# Changing a nanobody against a putative zinc-binding protein

Target, a putative zinc-binding protein from Pseudodesulfovibrio: MAGDPKFAKLIFSCSGCADVGEIADQTARRLTRDGVGRMFCLASMAAGIEKKIKIAQDADKVLVMDGCPLDCASKTLAAADIPWTARLRMTDQGFDKGESPATPERIDLAADIARKAFES

Starting nanobody, numbered sequentially along its chain: QVQLQESGGGLVQPGGSLRLSCAASGDISSDSFMGWYRQAPGHQRELVAVKLSEDRDIYTESVKGRFTISRDNARKMVYLQMNSLKPEDTAVYYCNAIDPRRVVEGGGNGSYWGQGTQVTVSS

Co-folded model of the target and the binder:
Amino acid sequence: MAGDPKFAKLIFSCSGCADVGEIADQTARRLTRDGVGRMFCLASMAAGIEKKIKIAQDADKVLVMDGCPLDCASKTLAAADIPWTARLRMTDQGFDKGESPATPERIDLAADIARKAFES
Amino acid sequence: QVQLQESGGGLVQPGGSLRLSCAASGDISSDSFMGWYRQAPGHQRELVAVKLSEDRDIYTESVKGRFTISRDNARKMVYLQMNSLKPEDTAVYYCNAIDPRRVVEGGGNGSYWGQGTQVTVSS
Repeated sequence: MAGDPKFAKLIFSCSGCADVGEIADQTARRLTRDGVGRMFCLASMAAGIEKKIKIAQDADKVLVMDGCPLDCASKTLAAADIPWTARLRMTDQGFDKGESPATPERIDLAADIARKAFES
Repeated sequence: QVQLQESGGGLVQPGGSLRLSCAASGDISSDSFMGWYRQAPGHQRELVAVKLSEDRDIYTESVKGRFTISRDNARKMVYLQMNSLKPEDTAVYYCNAIDPRRVVEGGGNGSYWGQGTQVTVSS
């Protein structure tokens, strides 16, 4: 339960409905495939699934990535009392909402930014 | 505080070359990502080139093989060598730096922009 290495490094992203949100979502999936951390279900935090919330609260490191200033992922974690150790908003990283299709180049850049933020 | 100042823009004939320079001042990490974006009137700002960590660079397709980004961390400089310039390269070119390790009270912002330098490719 507490301290499970499988859940030591968790990654949350917003739902990805906007282009910058898609970048956040695809980045979370890329980081998971690369072994940087494990993408965890944001919806289970919002739905109040107690066992998953406790897993997230017990993680050693948490990265949260929002697409735009609405900060839906960050606000969802805050409402469930899940602290983060690193936080990114894609619109702070040179990606303008509505003008930033989730191309491979943008996802490559976002993944490198997120990896450095998460490892620091 | 990080400040970025571009230079090297100007008027050049098609087929010509320019080298843009961006001087960074302030507390900028060698782990930052520095790059160039451009914006023509009536168009969205687009990524041109970004110097990633290690030896990997990102270029937008229309400039591959013609533009080369380079970085001098000791001098806090990033450069864009633009060869074989075309009229469609006409734009204001902006230097950008992203420092994902910076955490600022009140929500953090690790992205910095210069004021831009005009590049005009015309006969």

All structures and binding outcomes here are predictions from modelled interfaces, not measurements.

## p.Leu52Arg

Does predicted binding rise after p.Leu52Arg in CDR2?

Result: No, it falls. In the parent (the best design so far), Leu52 rests against target Leu109. With arginine, no reliable binding pose emerges, perhaps because a long, charged side chain suits this nonpolar contact poorly. The starting design remains the parent.

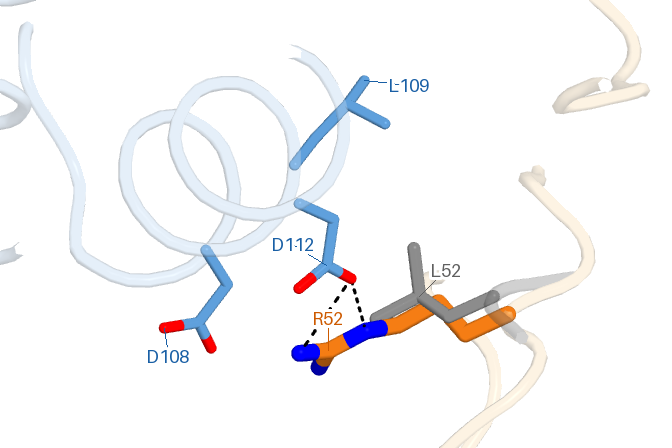
p.Leu52Arg near target Asp108, Leu109 and Asp112, with the old side chain gray, the new one orange and target residues blue. The close-ups each come from a single predicted structure, whose polar contacts are dashed; the description keeps to bonds found in a majority of the models.

## p.Ser53Asn and p.Tyr59His

Do p.Ser53Asn and p.Tyr59His, both in CDR2, weaken predicted binding?

Result: Yes, they do. In the parent, Ser53 only grazes target Lys116, and Tyr59 only grazes target Glu105. The variant cannot be placed with confidence. Such faint contacts do not explain the loss, and neither change can be singled out. Both are dropped.

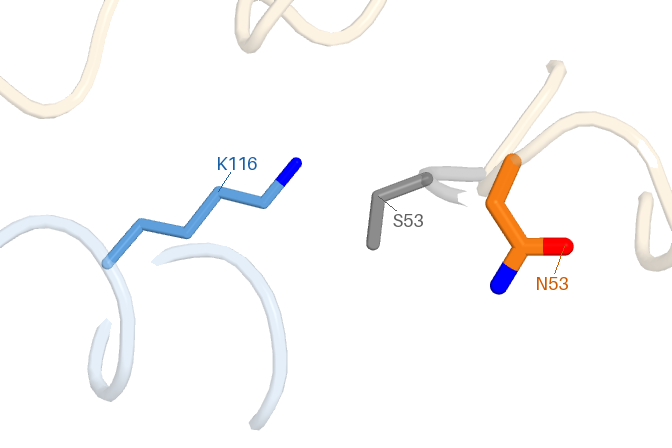
p.Ser53Asn beside target Lys116.

## p.Gly107Arg

Is the CDR3 variant p.Gly107Arg predicted to bind worse than the parent?

Result: No, it is about equivalent. Gly107 brushes target Arg87, while the arginine finds no lasting partner, and binder Arg101 loses its contact with target Ser120. Neither contact appears to matter much. The parent stays.

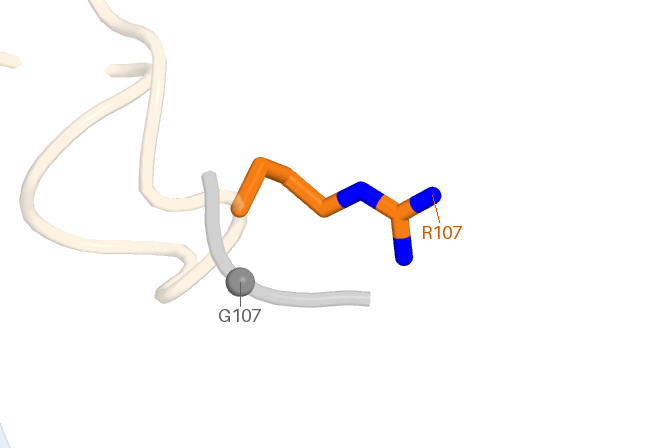
p.Gly107Arg, with no target residue near enough to draw.

## p.Phe33Met

Rate p.Phe33Met in CDR1 for predicted binding: helps, hurts or neutral?

Result: Hurts. Phe33 lies against Leu109, Asp112, Ile113 and Lys116 on a target helix. Methionine is also nonpolar, but leaves the pose uncertain. Its flexible chain may be a poor substitute for a broad, rigid ring. Phe33 stays.

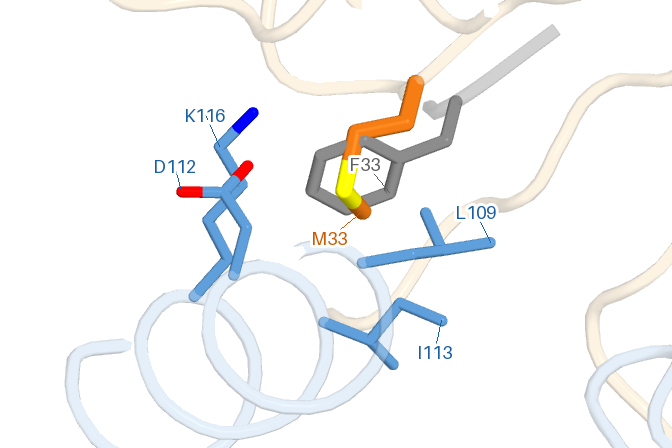
p.Phe33Met facing target Leu109, Asp112, Ile113 and Lys116.

## p.Phe33Leu

Does predicted binding rise after p.Phe33Leu?

Result: No, it falls. Leucine replaces the ring covering that same helical patch with a shorter, branched group, and again no dependable pose appears. Together with methionine, this suggests that hydrophobicity alone is not enough here. The parent is unchanged.

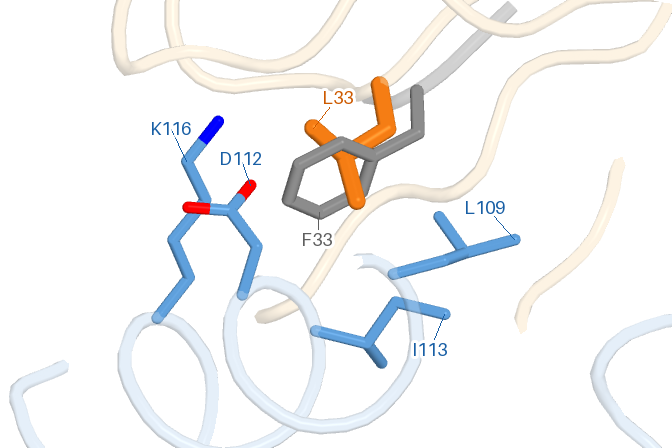
p.Phe33Leu facing target Leu109, Asp112, Ile113 and Lys116.

## p.Ile98Leu and p.Pro100Tyr

Do p.Ile98Leu and p.Pro100Tyr, both in CDR3, weaken predicted binding?

Result: Yes, they do. In the parent, Ile98 contacts target Gln93 and Ile113, and Pro100 contacts target Ile113 and Lys116. The variant has no trustworthy pose. Moving a branch point and adding a bulky ring could disturb the fit around target Ile113, but their effects cannot be separated. Neither change is kept.

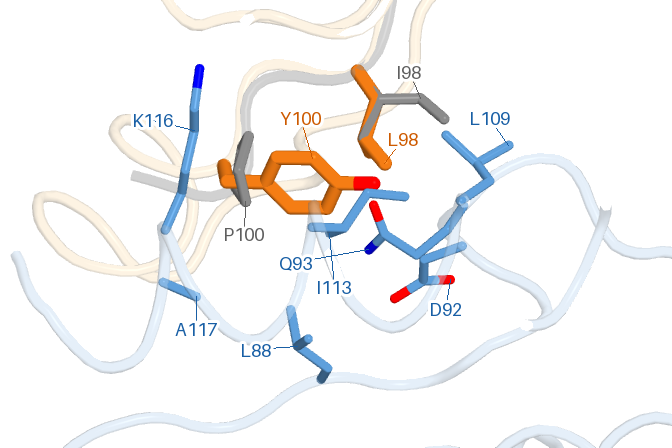
p.Pro100Tyr and p.Ile98Leu laid onto the parent's pose, near target residues including Gln93, Ile113 and Lys116.

## p.Ile98Leu and p.Ser111Thr

Is the variant with p.Ile98Leu and p.Ser111Thr predicted to bind worse than the parent?

Result: Yes, it is worse. The parent's Ser111, in CDR3, hydrogen-bonds to the backbone of target Asp92, while Ile98 meets target Gln93 and Ile113. Threonine retains a hydroxyl but adds a methyl that might crowd the target loop. With the pose unresolved, either change could be responsible, and both are discarded.

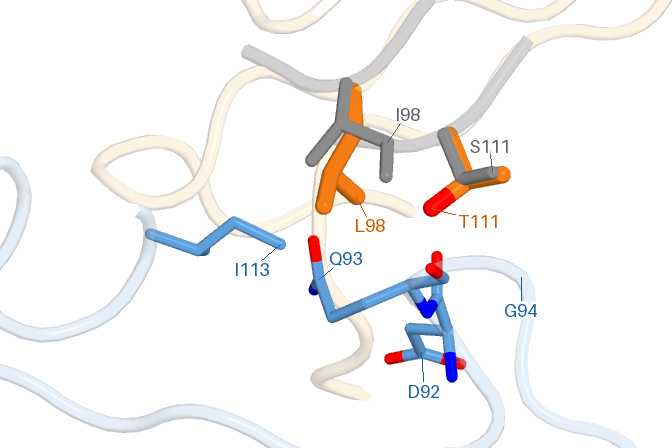
p.Ile98Leu and p.Ser111Thr laid onto the parent's pose, near target Asp92, Gln93, Gly94 and Ile113.

## p.Ile98Val and p.Ser111Gly

Rate p.Ile98Val with p.Ser111Gly for predicted binding: helps, hurts or neutral?

Result: Hurts. Valine offers less surface to target Gln93 and Ile113, and glycine removes the side chain beside target Asp92 while loosening the backbone. Either could explain why the model finds no convincing pose. The parent stays.

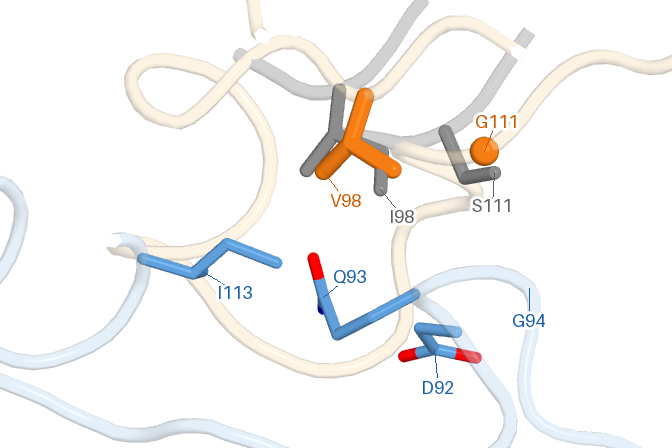
p.Ile98Val and p.Ser111Gly near target Asp92, Gln93, Gly94 and Ile113.

## p.Ser111Glu

Does predicted binding rise after p.Ser111Glu alone?

Result: No, it falls. Serine's hydrogen bond to the backbone of target Asp92 gives way to an uncertain pose. Glutamate is longer and brings negative charge toward an aspartate, so crowding or repulsion is plausible. The starting design is still the parent.

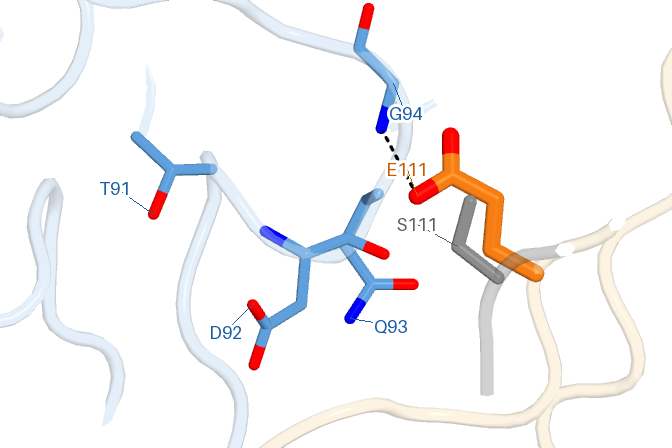
p.Ser111Glu beside target Thr91, Asp92, Gln93 and Gly94.

## p.Pro100Met

Does p.Pro100Met weaken predicted binding?

Result: No, it strengthens it greatly. Like proline, Met100 sits against target Ile113 and Lys116. New hydrogen bonds appear elsewhere, a backbone bond from binder Arg45 to target Arg106 and another between the backbones of binder Gly110 and target Asp92. Binder Arg101 leaves target Ser120.

Removing proline's backbone constraint may let CDR3 settle better, with a pliable nonpolar chain adapting to the helix. Tyrosine also removes that constraint, but is bulkier and was tested only alongside another change. This variant becomes the parent.

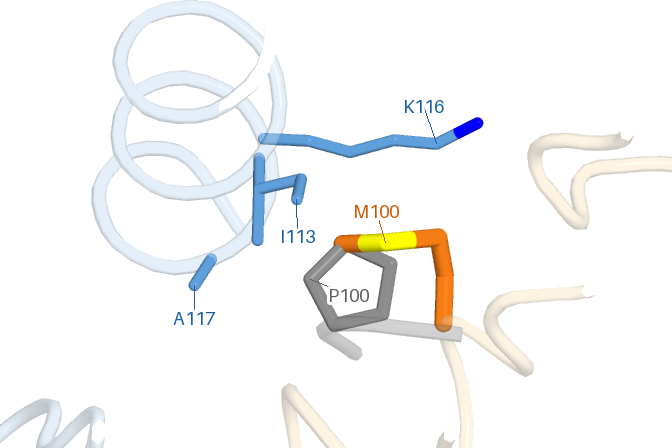
p.Pro100Met near target Ile113, Lys116 and Ala117.

## p.Ser111Ala

Is the p.Ser111Ala variant predicted to bind worse than the parent?

Result: No, it is better. In this parent, Ser111 bonds backbone to backbone with target Asp92 and leans on target Gln93. Alanine preserves both interactions, so the contacts alone do not explain the gain. The hydroxyl now seems dispensable, and a methyl may be easier to bury. Ala111 joins Met100 in the new parent.

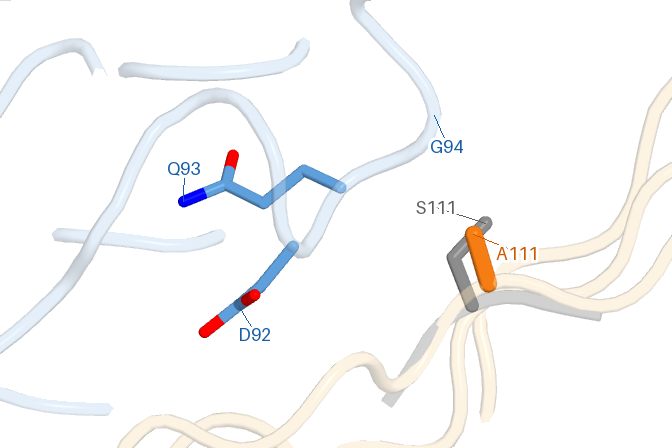
p.Ser111Ala beside target Asp92, Gln93 and Gly94.

## p.Phe33Tyr and p.Val104Leu

Rate p.Phe33Tyr with the CDR3 change p.Val104Leu for predicted binding: helps, hurts or neutral?

Result: Helps. Tyr33 keeps the ring against target Leu109, Asp112, Ile113 and Lys116, and adds hydrogen bonds to Asp112 and to the backbone at Asp112 and Ile113. Val104 hardly reaches target Ala117, whereas the longer Leu104 packs against it.

In the binder's framework, Leu47 gains contact with target Arg106, and Thr60 hydrogen-bonds to target Glu105. Binder Asp31 loses its backbone hydrogen bond to target Lys116, and Met100 no longer rests on that lysine. Both the hydroxyl and the longer reach could contribute, and neither is tested alone. The pair is carried into the new parent.

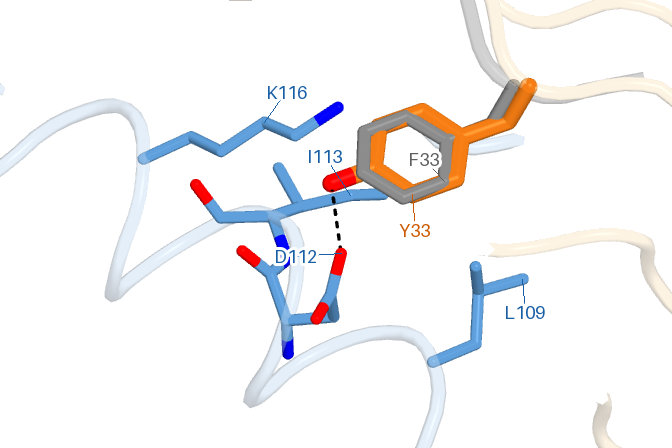
p.Phe33Tyr facing target Leu109, Asp112, Ile113 and Lys116.

## p.Ile98Leu

Does predicted binding rise after p.Ile98Leu alone?

Result: No, it stays about flat. Leu98 keeps contact with target Gln93 but loses target Ile113, and binder Tyr33 loses its bonds to the target backbone. Binder Glu46 comes near the like-charged target Glu105, while binder Asn109 gains a backbone hydrogen bond to target Asp92 that may compensate. Leucine is tolerated in this parent, though that need not hold for the starting design. Ile98 stays.

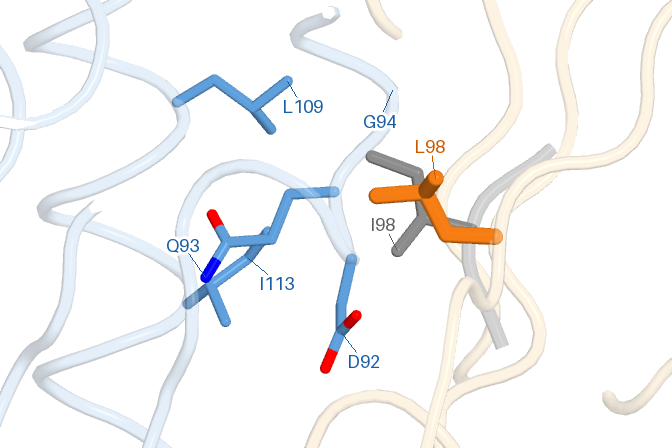
p.Ile98Leu near target Asp92, Gln93, Gly94, Leu109 and Ile113.

## p.Ile98Leu and p.Gly108Pro

Do p.Ile98Leu and p.Gly108Pro, both in CDR3, weaken predicted binding?

Result: Yes, they do. Leu98 again retains target Gln93 without Ile113, and binder Glu46 again approaches target Glu105. Gly108 skims target Arg89 and Asp92, while proline skims only Asp92. Since leucine alone is neutral in this parent, proline is the likely cause, at least in this pairing, perhaps by stiffening the loop. Neither change is kept.

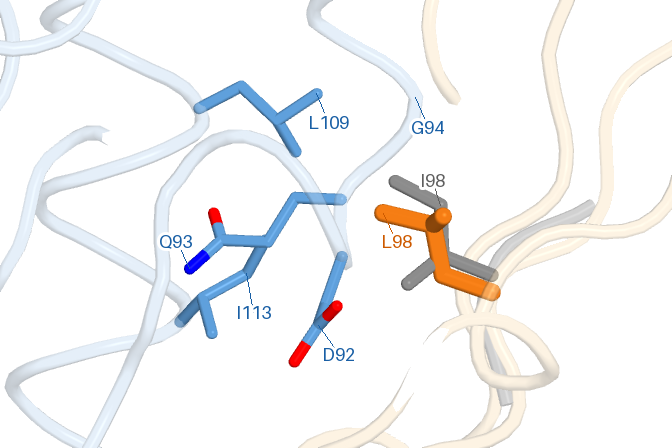
p.Ile98Leu near target Asp92, Gln93, Gly94, Leu109 and Ile113.

## p.Gly107Glu

Is the p.Gly107Glu variant predicted to bind worse than the parent?

Result: No, it is about equivalent. Gly107 lightly touches target Arg89 and Asp92. Glutamate makes no persistent contact despite the nearby arginine, although binder Asn109 now rests on target Asp92. With neither charge making a difference, position 107 probably faces solvent. The parent stays.

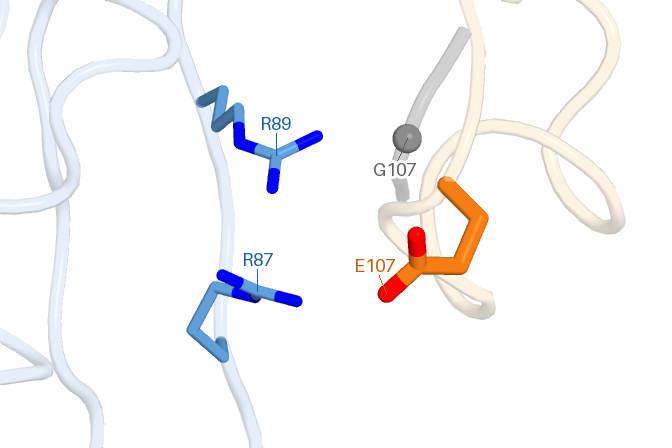
p.Gly107Glu near target Arg87 and Arg89.

## p.Val103Ile

Rate p.Val103Ile in CDR3 for predicted binding: helps, hurts or neutral?

Result: Neutral. Val103 makes only glancing contact with target Arg87, Leu88, Asp92, Gln93 and Ile113. Isoleucine loses Ile113 and meets the rest just as lightly, while binder Asn109 gains a backbone hydrogen bond to target Asp92. The extra carbon apparently adds no useful packing, and Val103 stays.

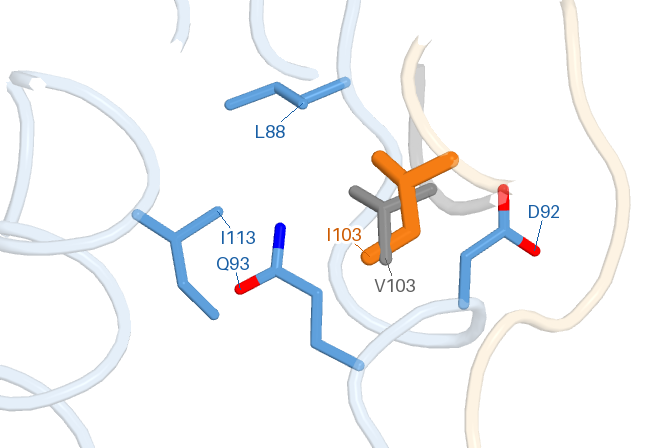
p.Val103Ile near target Leu88, Asp92, Gln93 and Ile113.

## The design with p.Phe33Tyr, p.Pro100Met, p.Val104Leu and p.Ser111Ala

This is the best design overall. Its modelled interface is confident, and it is predicted to bind far better than the start.

Final sequence: QVQLQESGGGLVQPGGSLRLSCAASGDISSDSYMGWYRQAPGHQRELVAVKLSEDRDIYTESVKGRFTISRDNARKMVYLQMNSLKPEDTAVYYCNAIDMRRVLEGGGNGAYWGQGTQVTVSS

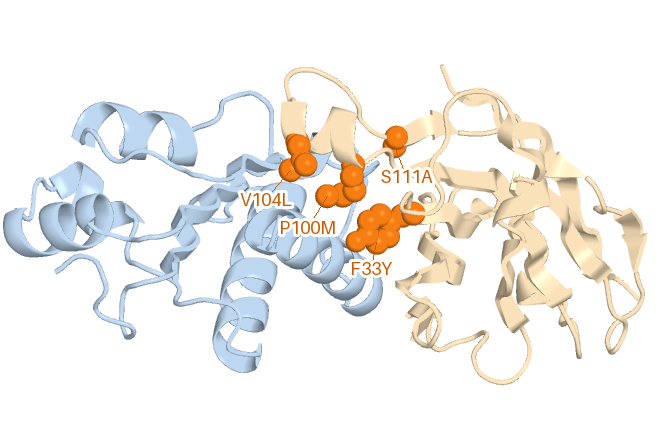
The final complex, with the target pale blue, the binder pale orange and the changed side chains as orange spheres.

## What this target wants from a binder

The predictions favor covering the target helix from Glu105 to Ala117. Binder position 33 is central and appears to need an aromatic ring, with tyrosine adding hydrogen bonds around target Asp112. Nonpolar side chains surround it: binder Val50 and Ile58 meet target Leu109, Ile98 and Met100 meet target Ile113, and Leu104 reaches target Ala117. Methionine at binder position 100 gives the largest predicted gain.

Polar contacts complete the modelled interface. Binder Arg56 forms a salt bridge with target Asp112, Thr60 bonds to target Glu105, and Arg45 bonds to target Arg106. At the target's Asp92 to Gly94 loop, the predictions favor backbone pairing through binder Gly110 and a small side chain, alanine, at binder position 111.

On the binder, they argue against methionine or leucine at 33, arginine at 52, glutamate at 111 and probably proline at 108. Charge at 107 and isoleucine at 103 bring no predicted benefit.